Client: The target is the UPF0102 protein CO145_01405, from bacterial candidate phyla: MDTKKVGNFGERIAEKYLKDKGYQILDKNYSFRIPGNPQKGEIDIVAKKSDIISFIEVKTLLEGGSPSLISPEEKVNFGKQRKLVRTAESWLMTKRIPLNSKWQIDVISVRMTQGKAKISHFENAIPY

The starting design is a 75-residue minibinder: PDTVEIPLFALGPDLVAQFPSIVRSARAGAEYALAHAGELDPDDVADAVSLYRALLREYLDYRRLKAEDLRRRRQ

A model of the two together, with the target as the first chain:
């Protein structure tokens, strides 16, 4: 319900941050049905800068209203990480991006606190 | 990581316009949860109220910072 609206708001904030940093937004809310997986893979933002394509996972935190969206358990969740990698590969294939193109998976954390958005961008946060 | 702080009032007009709507939606959700508390998981009721309170606090802080910024610009 309202956590979805907060998450969508956070994704829009991340998009503005990326544009302000000189990224070109290539796609938003891309999904891919992974064979054999009951849940589809999703990428919040696909962006490009300096000939590197970044697949962005946005984590939104509202101070005092929700648990942290970035946790140690989430960083070691190999199933989630593999799903992101498979989804990114699907996007690259569908868009016919050359196989030797540079790409990475980033995490952007958007924390709303004290009337401000605190944005933390972790480049290449998920290895493949 | 790269870290940046942006006042919520400094986000573009499309983003800023969404904020009151999100707060109103959370208020309605908290009111519904309180009115139906006997039918709902107590944790879900508490979460709905906590979400609304947190969003309202951020909205009031946004209003204060916006008013302060407007005063600075007029000086």
């Amino acid at each position: 319900m309202d956590t979805k609206k907060v998450g969508n708001f956070g994704e829009r904030i991340a998009e503005k941050y990326l544009k302000d940093k000189g990224y070109q937004i290539l796609d938003k809310n891309y999904s891919f049905r992974i064979p054999g997986n009951p849940q589809k893979g999703e990428i919040d933002i696909v962006a490009k800068k300096s000939d590197i394509i970044s697949f962005i996972e946005v984590k939104t935190l509202l101070e005092g209203g929700s648990p942290s969206l970035i946790s140690p358990e989430e960083k070691v969740n190999f199933g989630k990480q593999r799903k992101l990698v498979r989804t990114a590969e699907s996007w690259l294939m569908t868009k016919r991006i050359p196989l030797n193109s540079k790409w990475q998976i980033d995490v952007i954390s958007v924390r709303m606190t004290q009337g401000k958005a605190k944005i933390s961008h972790f480049e290449n946060a998920i290895p493949y | 990581p790269d870290t940046v702080e942006i006042p919520l009032f400094a986000l573009g007009p499309d983003l800023v316009a969404q904020f009151p709507s999100i707060v109103r939606s959370a208020r309605a959700g908290a009111e519904y949860a309180l009115a139906h508390a006997g039918e709902l998981d107590p944790d879900d009721v508490a979460d709905a109220v906590s979400l609304y309170r947190a969003l309202l606090r951020e909205y009031l802080d946004y209003r204060r910072l916006k008013a302060e910024d407007l005063r600075r610009r007029r000086q």

What does the site look like?

Consultant: The binder's first strand pairs with the target strand running through Ala117, Ile119 and His121. Its first helix lies against a target helix bearing Lys5, Phe9, Arg12 and Lys16, while its second reaches target Leu62 and the turn at Gln114 and Gly115. All structures and effects on binding here are computed, presumably reasonable guesses rather than measurements.

Client: With the starting design as the reference, what does Asp61Gly in the second helix do?

Consultant: It is predicted to impair binding severely. Asp61 rests against target Gln114, and with glycine the binder has no reliable placement. Glycine removes the side chain and tends to loosen helices, so either effect could contribute.

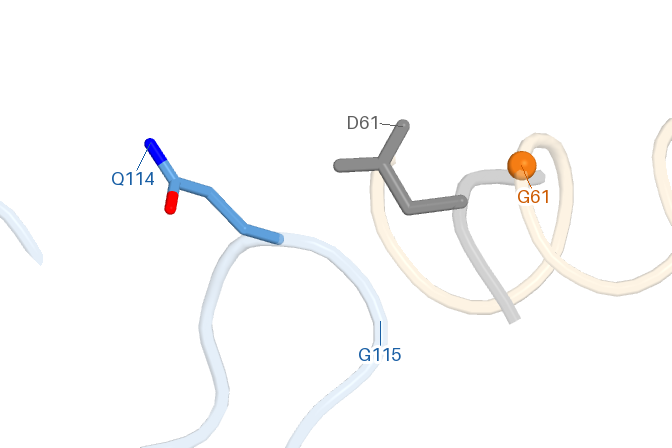
Asp61Gly beside target Gln114 and Gly115, with the old side chain in gray, the new residue in orange and the target's residues in blue. Dashes in these pictures mark polar contacts in a single prediction; the text counts only contacts that most of the models share.

Client: What about Pro1Val/Leu8Asn, at either end of the strand?

Consultant: The pair is predicted to impair binding greatly. Pro1 touches target Phe122, while Leu8 lies against target Gly115, Lys116 and Ala117, with a backbone hydrogen bond to Gly115. No convincing complex remains. Polar asparagine may suit that spot poorly, but the two substitutions cannot be separated.

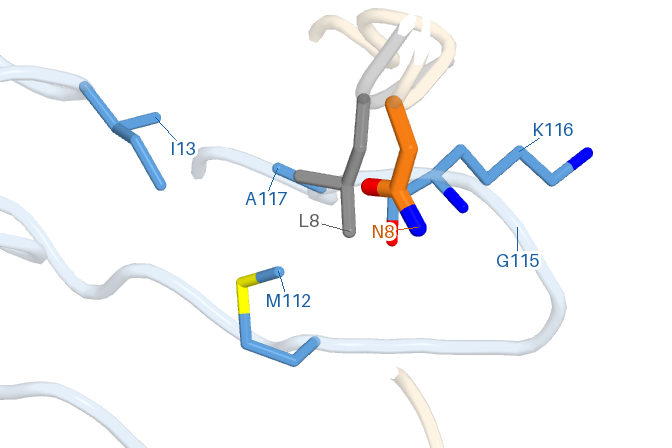
Leu8Asn with target Ile13, Met112, Gly115, Lys116 and Ala117.

Client: And Leu65Asp, in the second helix?

Consultant: This design is predicted to impair binding. Leucine covers target Gly115 and Lys116, whereas aspartate only grazes Gln114 and Gly115. A short, charged group seems a poor replacement for nonpolar packing, even near a lysine.

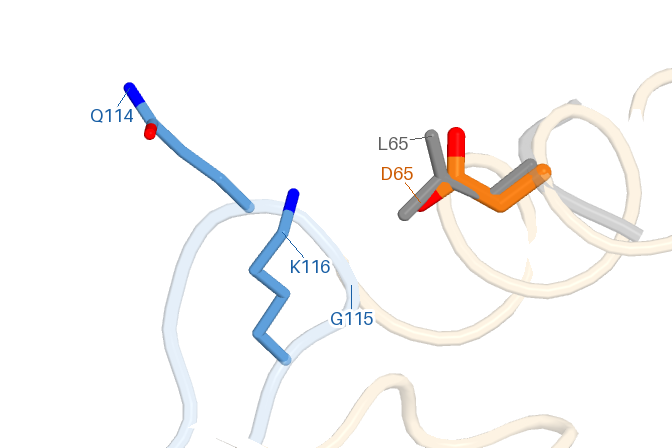
Leu65Asp beside target Gln114, Gly115 and Lys116.

Client: How does Ala26Asp in the first helix fare?

Consultant: It is predicted to impair binding sharply. Ala26 just brushes target Asp2, and the variant finds no dependable position. A larger, negative side chain probably crowds or repels that target aspartate.

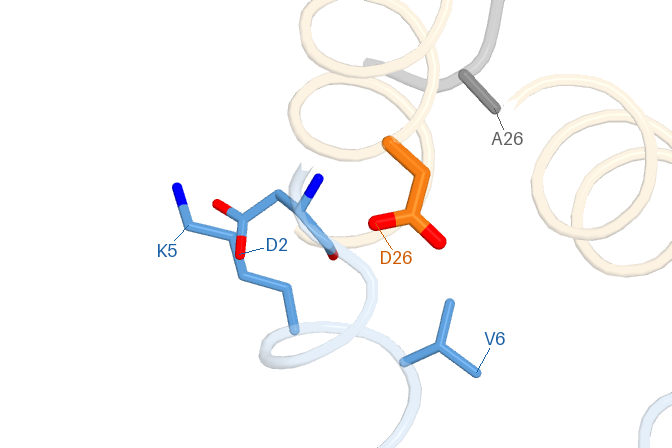
Ala26Asp near target Asp2, Lys5 and Val6.

Client: What happens with Arg57Val/Glu58Tyr, in the second helix?

Consultant: Together they are predicted to impair binding severely. Arg57 hydrogen-bonds to the backbone of target Glu63, and Glu58 to that of target Gln114 and Gly115 while leaning on Thr113. The variant's placement is uncertain, plausibly because these polar links are disrupted.

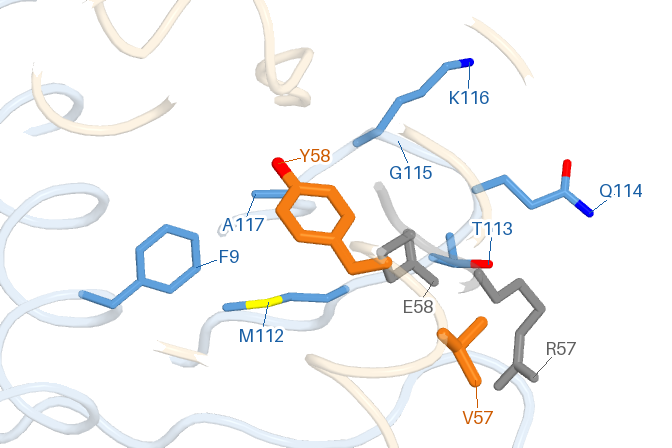
Arg57Val/Glu58Tyr with target Phe9 and the stretch from Met112 to Ala117.

Client: And Leu15Glu/Ser25Asp, in the first helix?

Consultant: That combination is predicted to impair binding greatly. Leu15 sits against target Phe9, Arg12 and Lys16, and Ser25 hydrogen-bonds to target Asp2 and Lys5. No clear bound arrangement emerges afterward. Lost nonpolar cover on Phe9, repulsion from target Asp2, or both could be responsible.

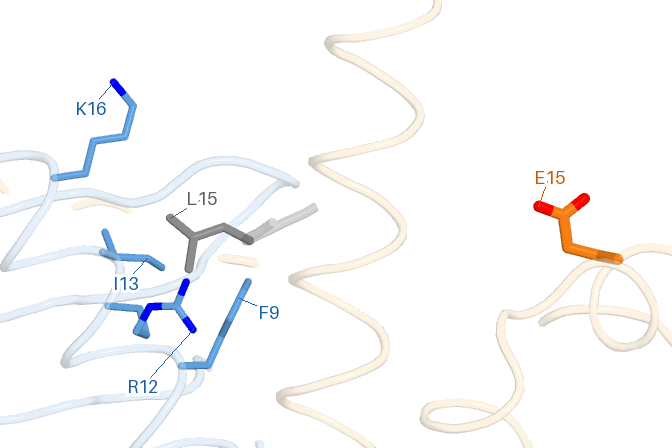
Leu15Glu, laid onto the reference's pose, with target Phe9, Arg12, Ile13 and Lys16.

Client: What does Val4Ile do in the strand?

Consultant: Predicted binding is essentially unchanged, so valine stays. Both residues touch target Tyr17 and pair with the backbone of target Ile119. Isoleucine adds packing against Ile119 without evident benefit.

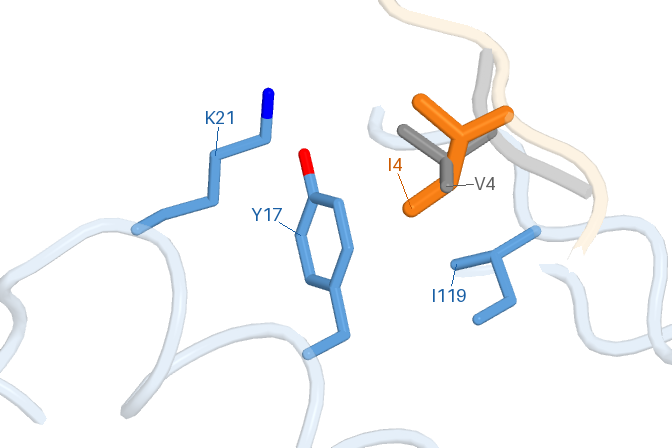
Val4Ile among target Tyr17, Lys21 and Ile119.

Client: What about Glu58Gln, in the second helix?

Consultant: It is predicted to improve binding, and this design becomes the reference. Glutamine keeps the packing on target Thr113 and the hydrogen bonds to the backbone of Gln114 and Gly115, adding one to the backbone of Thr113. Its amide can donate as well as accept hydrogen bonds, which likely suits this turn better than a carboxylate. Elsewhere, binder Ala54 gains contact with target Gly64, and binder Leu8 loses target Ala117.

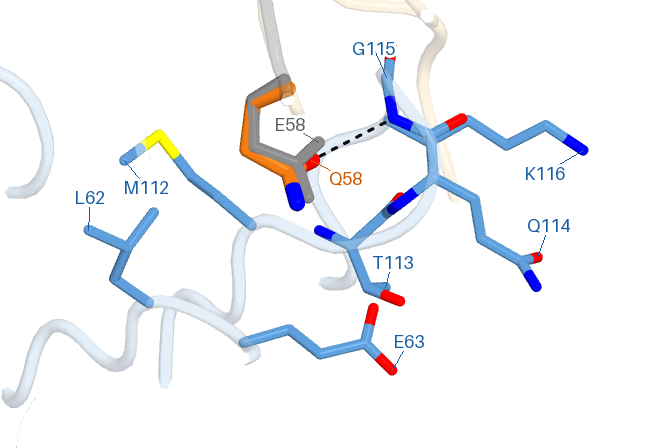
Glu58Gln with target Leu62, Glu63 and the stretch from Met112 to Lys116.

Client: How does Pro7Tyr, at the strand's end, compare?

Consultant: The substitution is predicted to impair binding. Proline only skims target Gly115 and Lys116. Tyrosine settles against Lys116, but binder Leu15 and Leu65 both lose that lysine, so the new contact may displace more useful ones.

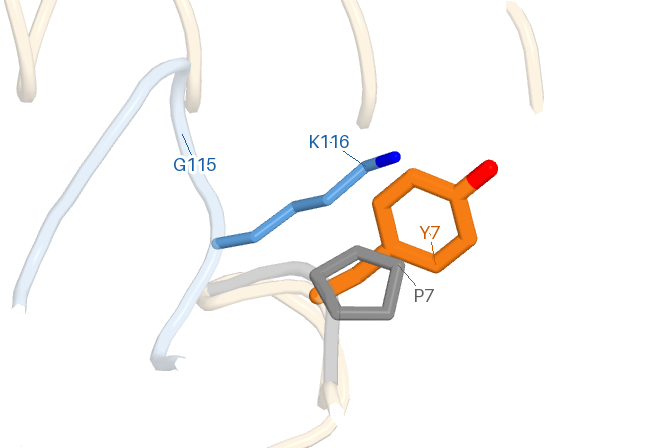
Pro7Tyr beside target Gly115 and Lys116.

Client: And Thr3Glu, earlier in the strand?

Consultant: It is predicted to leave binding about the same and is not kept. Threonine touches target Lys118 and hydrogen-bonds to Ser120, whereas glutamate simply rests on Ser120. Binder Glu5 gains a salt bridge to target Lys118, while binder Leu15 loses target Ile13. The gains and losses appear to cancel.

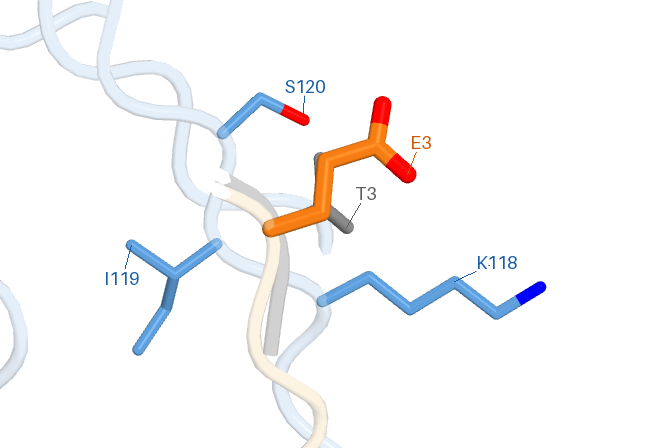
Thr3Glu with target Lys118, Ile119 and Ser120.

Client: What comes of Leu51Arg, in the second helix?

Consultant: Little change in binding is predicted, and the reference stands. Arginine keeps leucine's contact with target Asp2 and adds a salt bridge to it. However, binder Ser25 trades its hydrogen bonds to target Asp2 and Lys5 for packing on Lys5, and binder Phe19 loses target Phe9, perhaps offsetting the bridge.

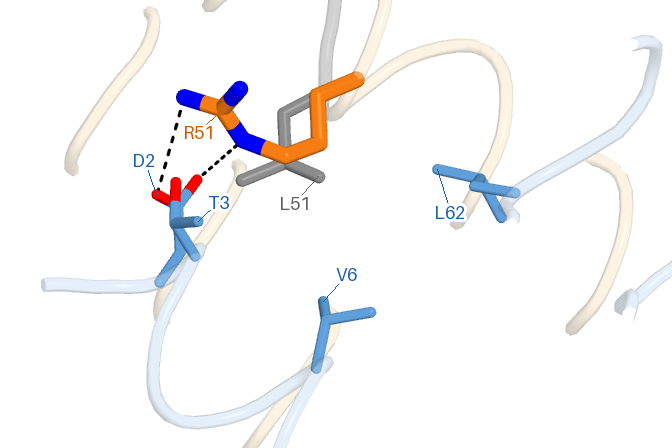
Leu51Arg near target Asp2, Thr3, Val6 and Leu62.

Client: What does Gln58Ser do?

Consultant: It is predicted to impair binding greatly. Serine makes only glancing contact with target Met112 through Gly115, apparently too short for glutamine's hydrogen bonds. Other contacts shift too: binder Leu15 loses target Ile13 and Lys16, and new contacts with target Lys5 and Met112 do not compensate.

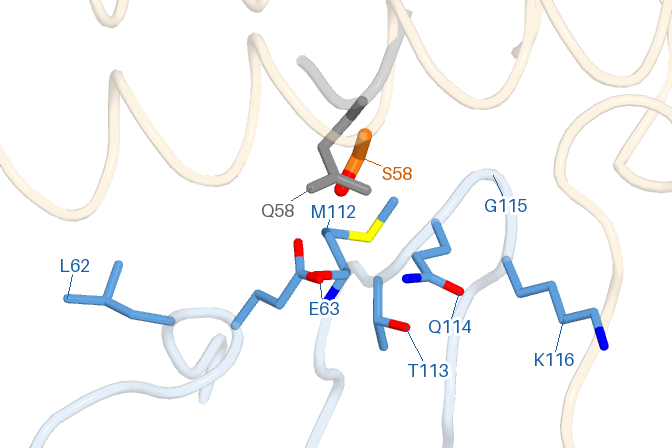
Gln58Ser with target Leu62, Glu63 and Met112 through Lys116.

Client: And Gln58Tyr?

Consultant: Tyrosine is also predicted to impair binding severely. Where glutamine engages the target's backbone, this design has no trustworthy placement at all. The rigid ring is probably too bulky and cannot reproduce the amide's bonding.

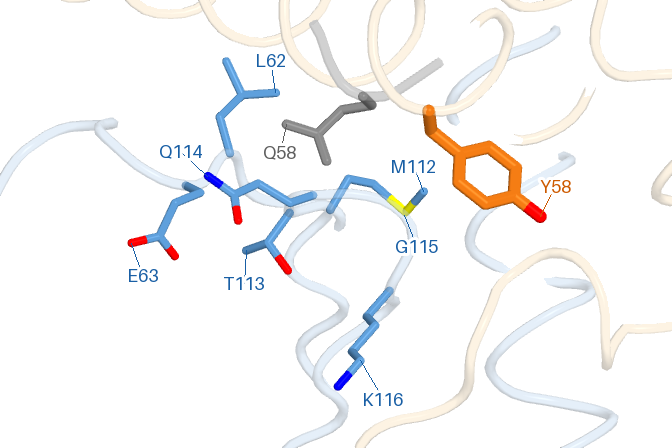
Gln58Tyr with target Leu62, Glu63 and Met112 through Lys116.

Client: How about Leu8Phe/Pro20Leu, in the loop and first helix?

Consultant: This pair is predicted to improve binding, and both join Gln58 in the new reference. Phe8 retains the backbone bond to target Gly115 and the packing on Gly115 and Lys116, and also reaches target Phe9, Met112 and Ala117. Binder Gln18 gains a hydrogen bond to target Asn8, and binder Ile22 and Gln58 meet target Lys5 and Leu62 respectively, though Leu15 loses target Ile13.

Position 20 has no persistent target contact before or after. The ring may fill a nonpolar hollow, and replacing proline may steady the helix, but neither substitution can be credited alone.

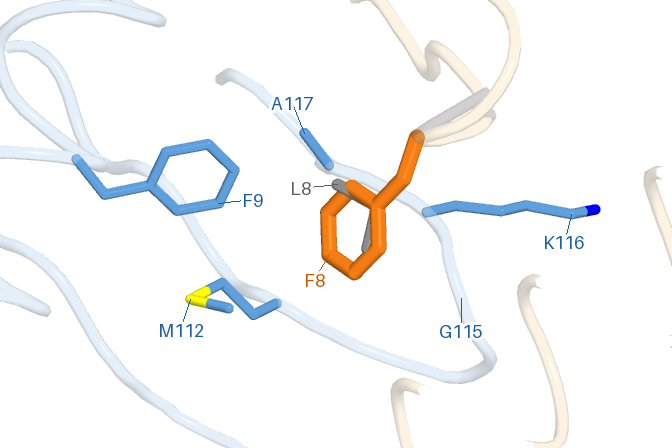
Leu8Phe among target Phe9, Met112, Gly115, Lys116 and Ala117.

Client: What happens with Tyr62Ile, in the second helix?

Consultant: It is predicted to impair binding. Isoleucine lies against target Gly115, which tyrosine hardly reaches, yet binder Leu15 loses target Lys16 and binder Gln18 loses its bond to target Asn8. The local contact does not explain the result.

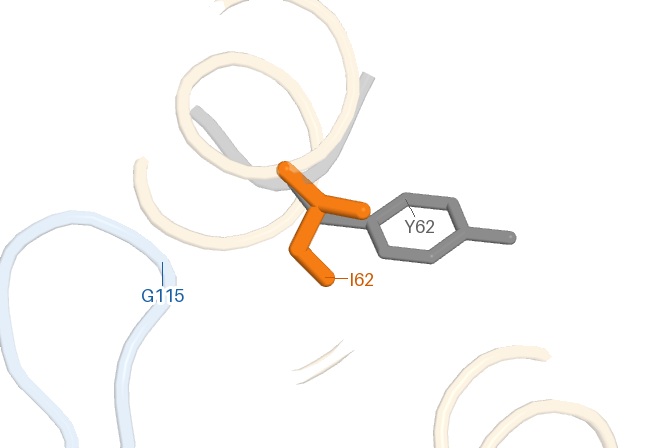
Tyr62Ile beside target Gly115.

Client: And Asp61Glu, next to it?

Consultant: Binding is predicted to hold roughly steady, so aspartate remains. Either acid rests on target Gln114, suggesting that this position tolerates extra length much better than losing its side chain.

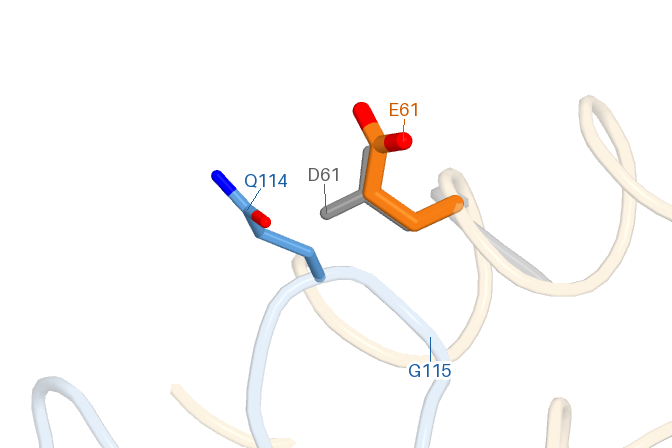
Asp61Glu beside target Gln114 and Gly115.

Client: What about Phe8Trp/Phe19Ile, in the loop and first helix?

Consultant: The design is predicted to impair binding. Trp8 keeps the backbone bond but loses target Phe9 and Ala117, while Ile19 still touches target Phe9 and Met112. Binder Leu11 loses target Ile13 and Gln18 loses its bond to target Asn8, although the second helix picks up some contacts. Tryptophan may be oversized here, but removing the ring at position 19 could matter too.

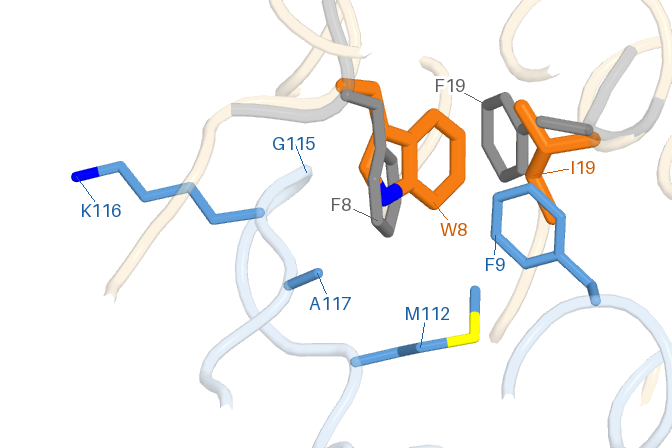
Phe8Trp/Phe19Ile with target Phe9, Met112, Gly115, Lys116 and Ala117.

Client: How does Leu11Asp in the loop fare?

Consultant: It is predicted to impair binding sharply. Leucine nestles against target Phe9, Ile13 and Lys16, whereas aspartate keeps only Lys16, forming a salt bridge. Binder Leu15 loses that lysine, and binder Thr3 loses target Lys118 and Ser120. A charge pair apparently cannot repay the lost hydrophobic packing.

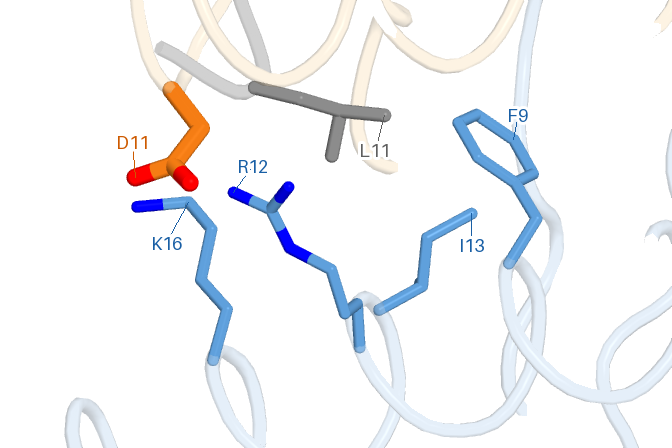
Leu11Asp with target Phe9, Arg12, Ile13 and Lys16.

Client: Which design is best overall?

Consultant: Glu58Gln/Leu8Phe/Pro20Leu, which is predicted to improve binding greatly over the start and has a confidently modelled interface: PDTVEIPFFALGPDLVAQFLSIVRSARAGAEYALAHAGELDPDDVADAVSLYRALLRQYLDYRRLKAEDLRRRRQ

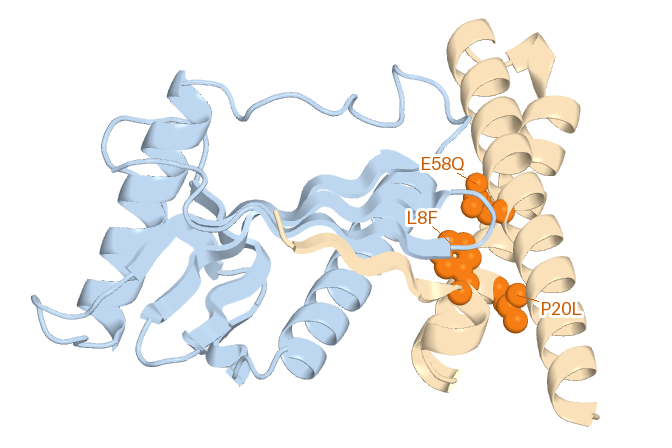
The final complex, with the target in pale blue, the binder in pale orange and the side chains from Leu8Phe, Pro20Leu and Glu58Gln as orange spheres.

Client: So what does this target want from a binder?

Consultant: The predictions favor a strand whose positions 2, 4 and 6 pair with the backbone of target His121, Ile119 and Ala117, with valine or isoleucine at 4. They favor hydrophobic side chains around target Phe9, supplied by binder Phe8, Leu11, Leu15, Phe19 and Ile22, with Leu20 accompanying Phe8. Along target Thr113 to Lys116, they prefer glutamine at 58 to bond with the backbone, aspartate or glutamate at 61, tyrosine over isoleucine at 62, and leucine at 65.

They argue against aspartate at binder positions 11, 26 and 65, glycine at 61, tyrosine at 7, and serine or tyrosine at 58. Asparagine or tryptophan at 8 and acids at 15 and 25 are suspect, though seen only in paired substitutions. Despite the site's many charges, added salt bridges bring no predicted gain in these designs, so well-fitted nonpolar packing and hydrogen bonds to the target's backbone come first.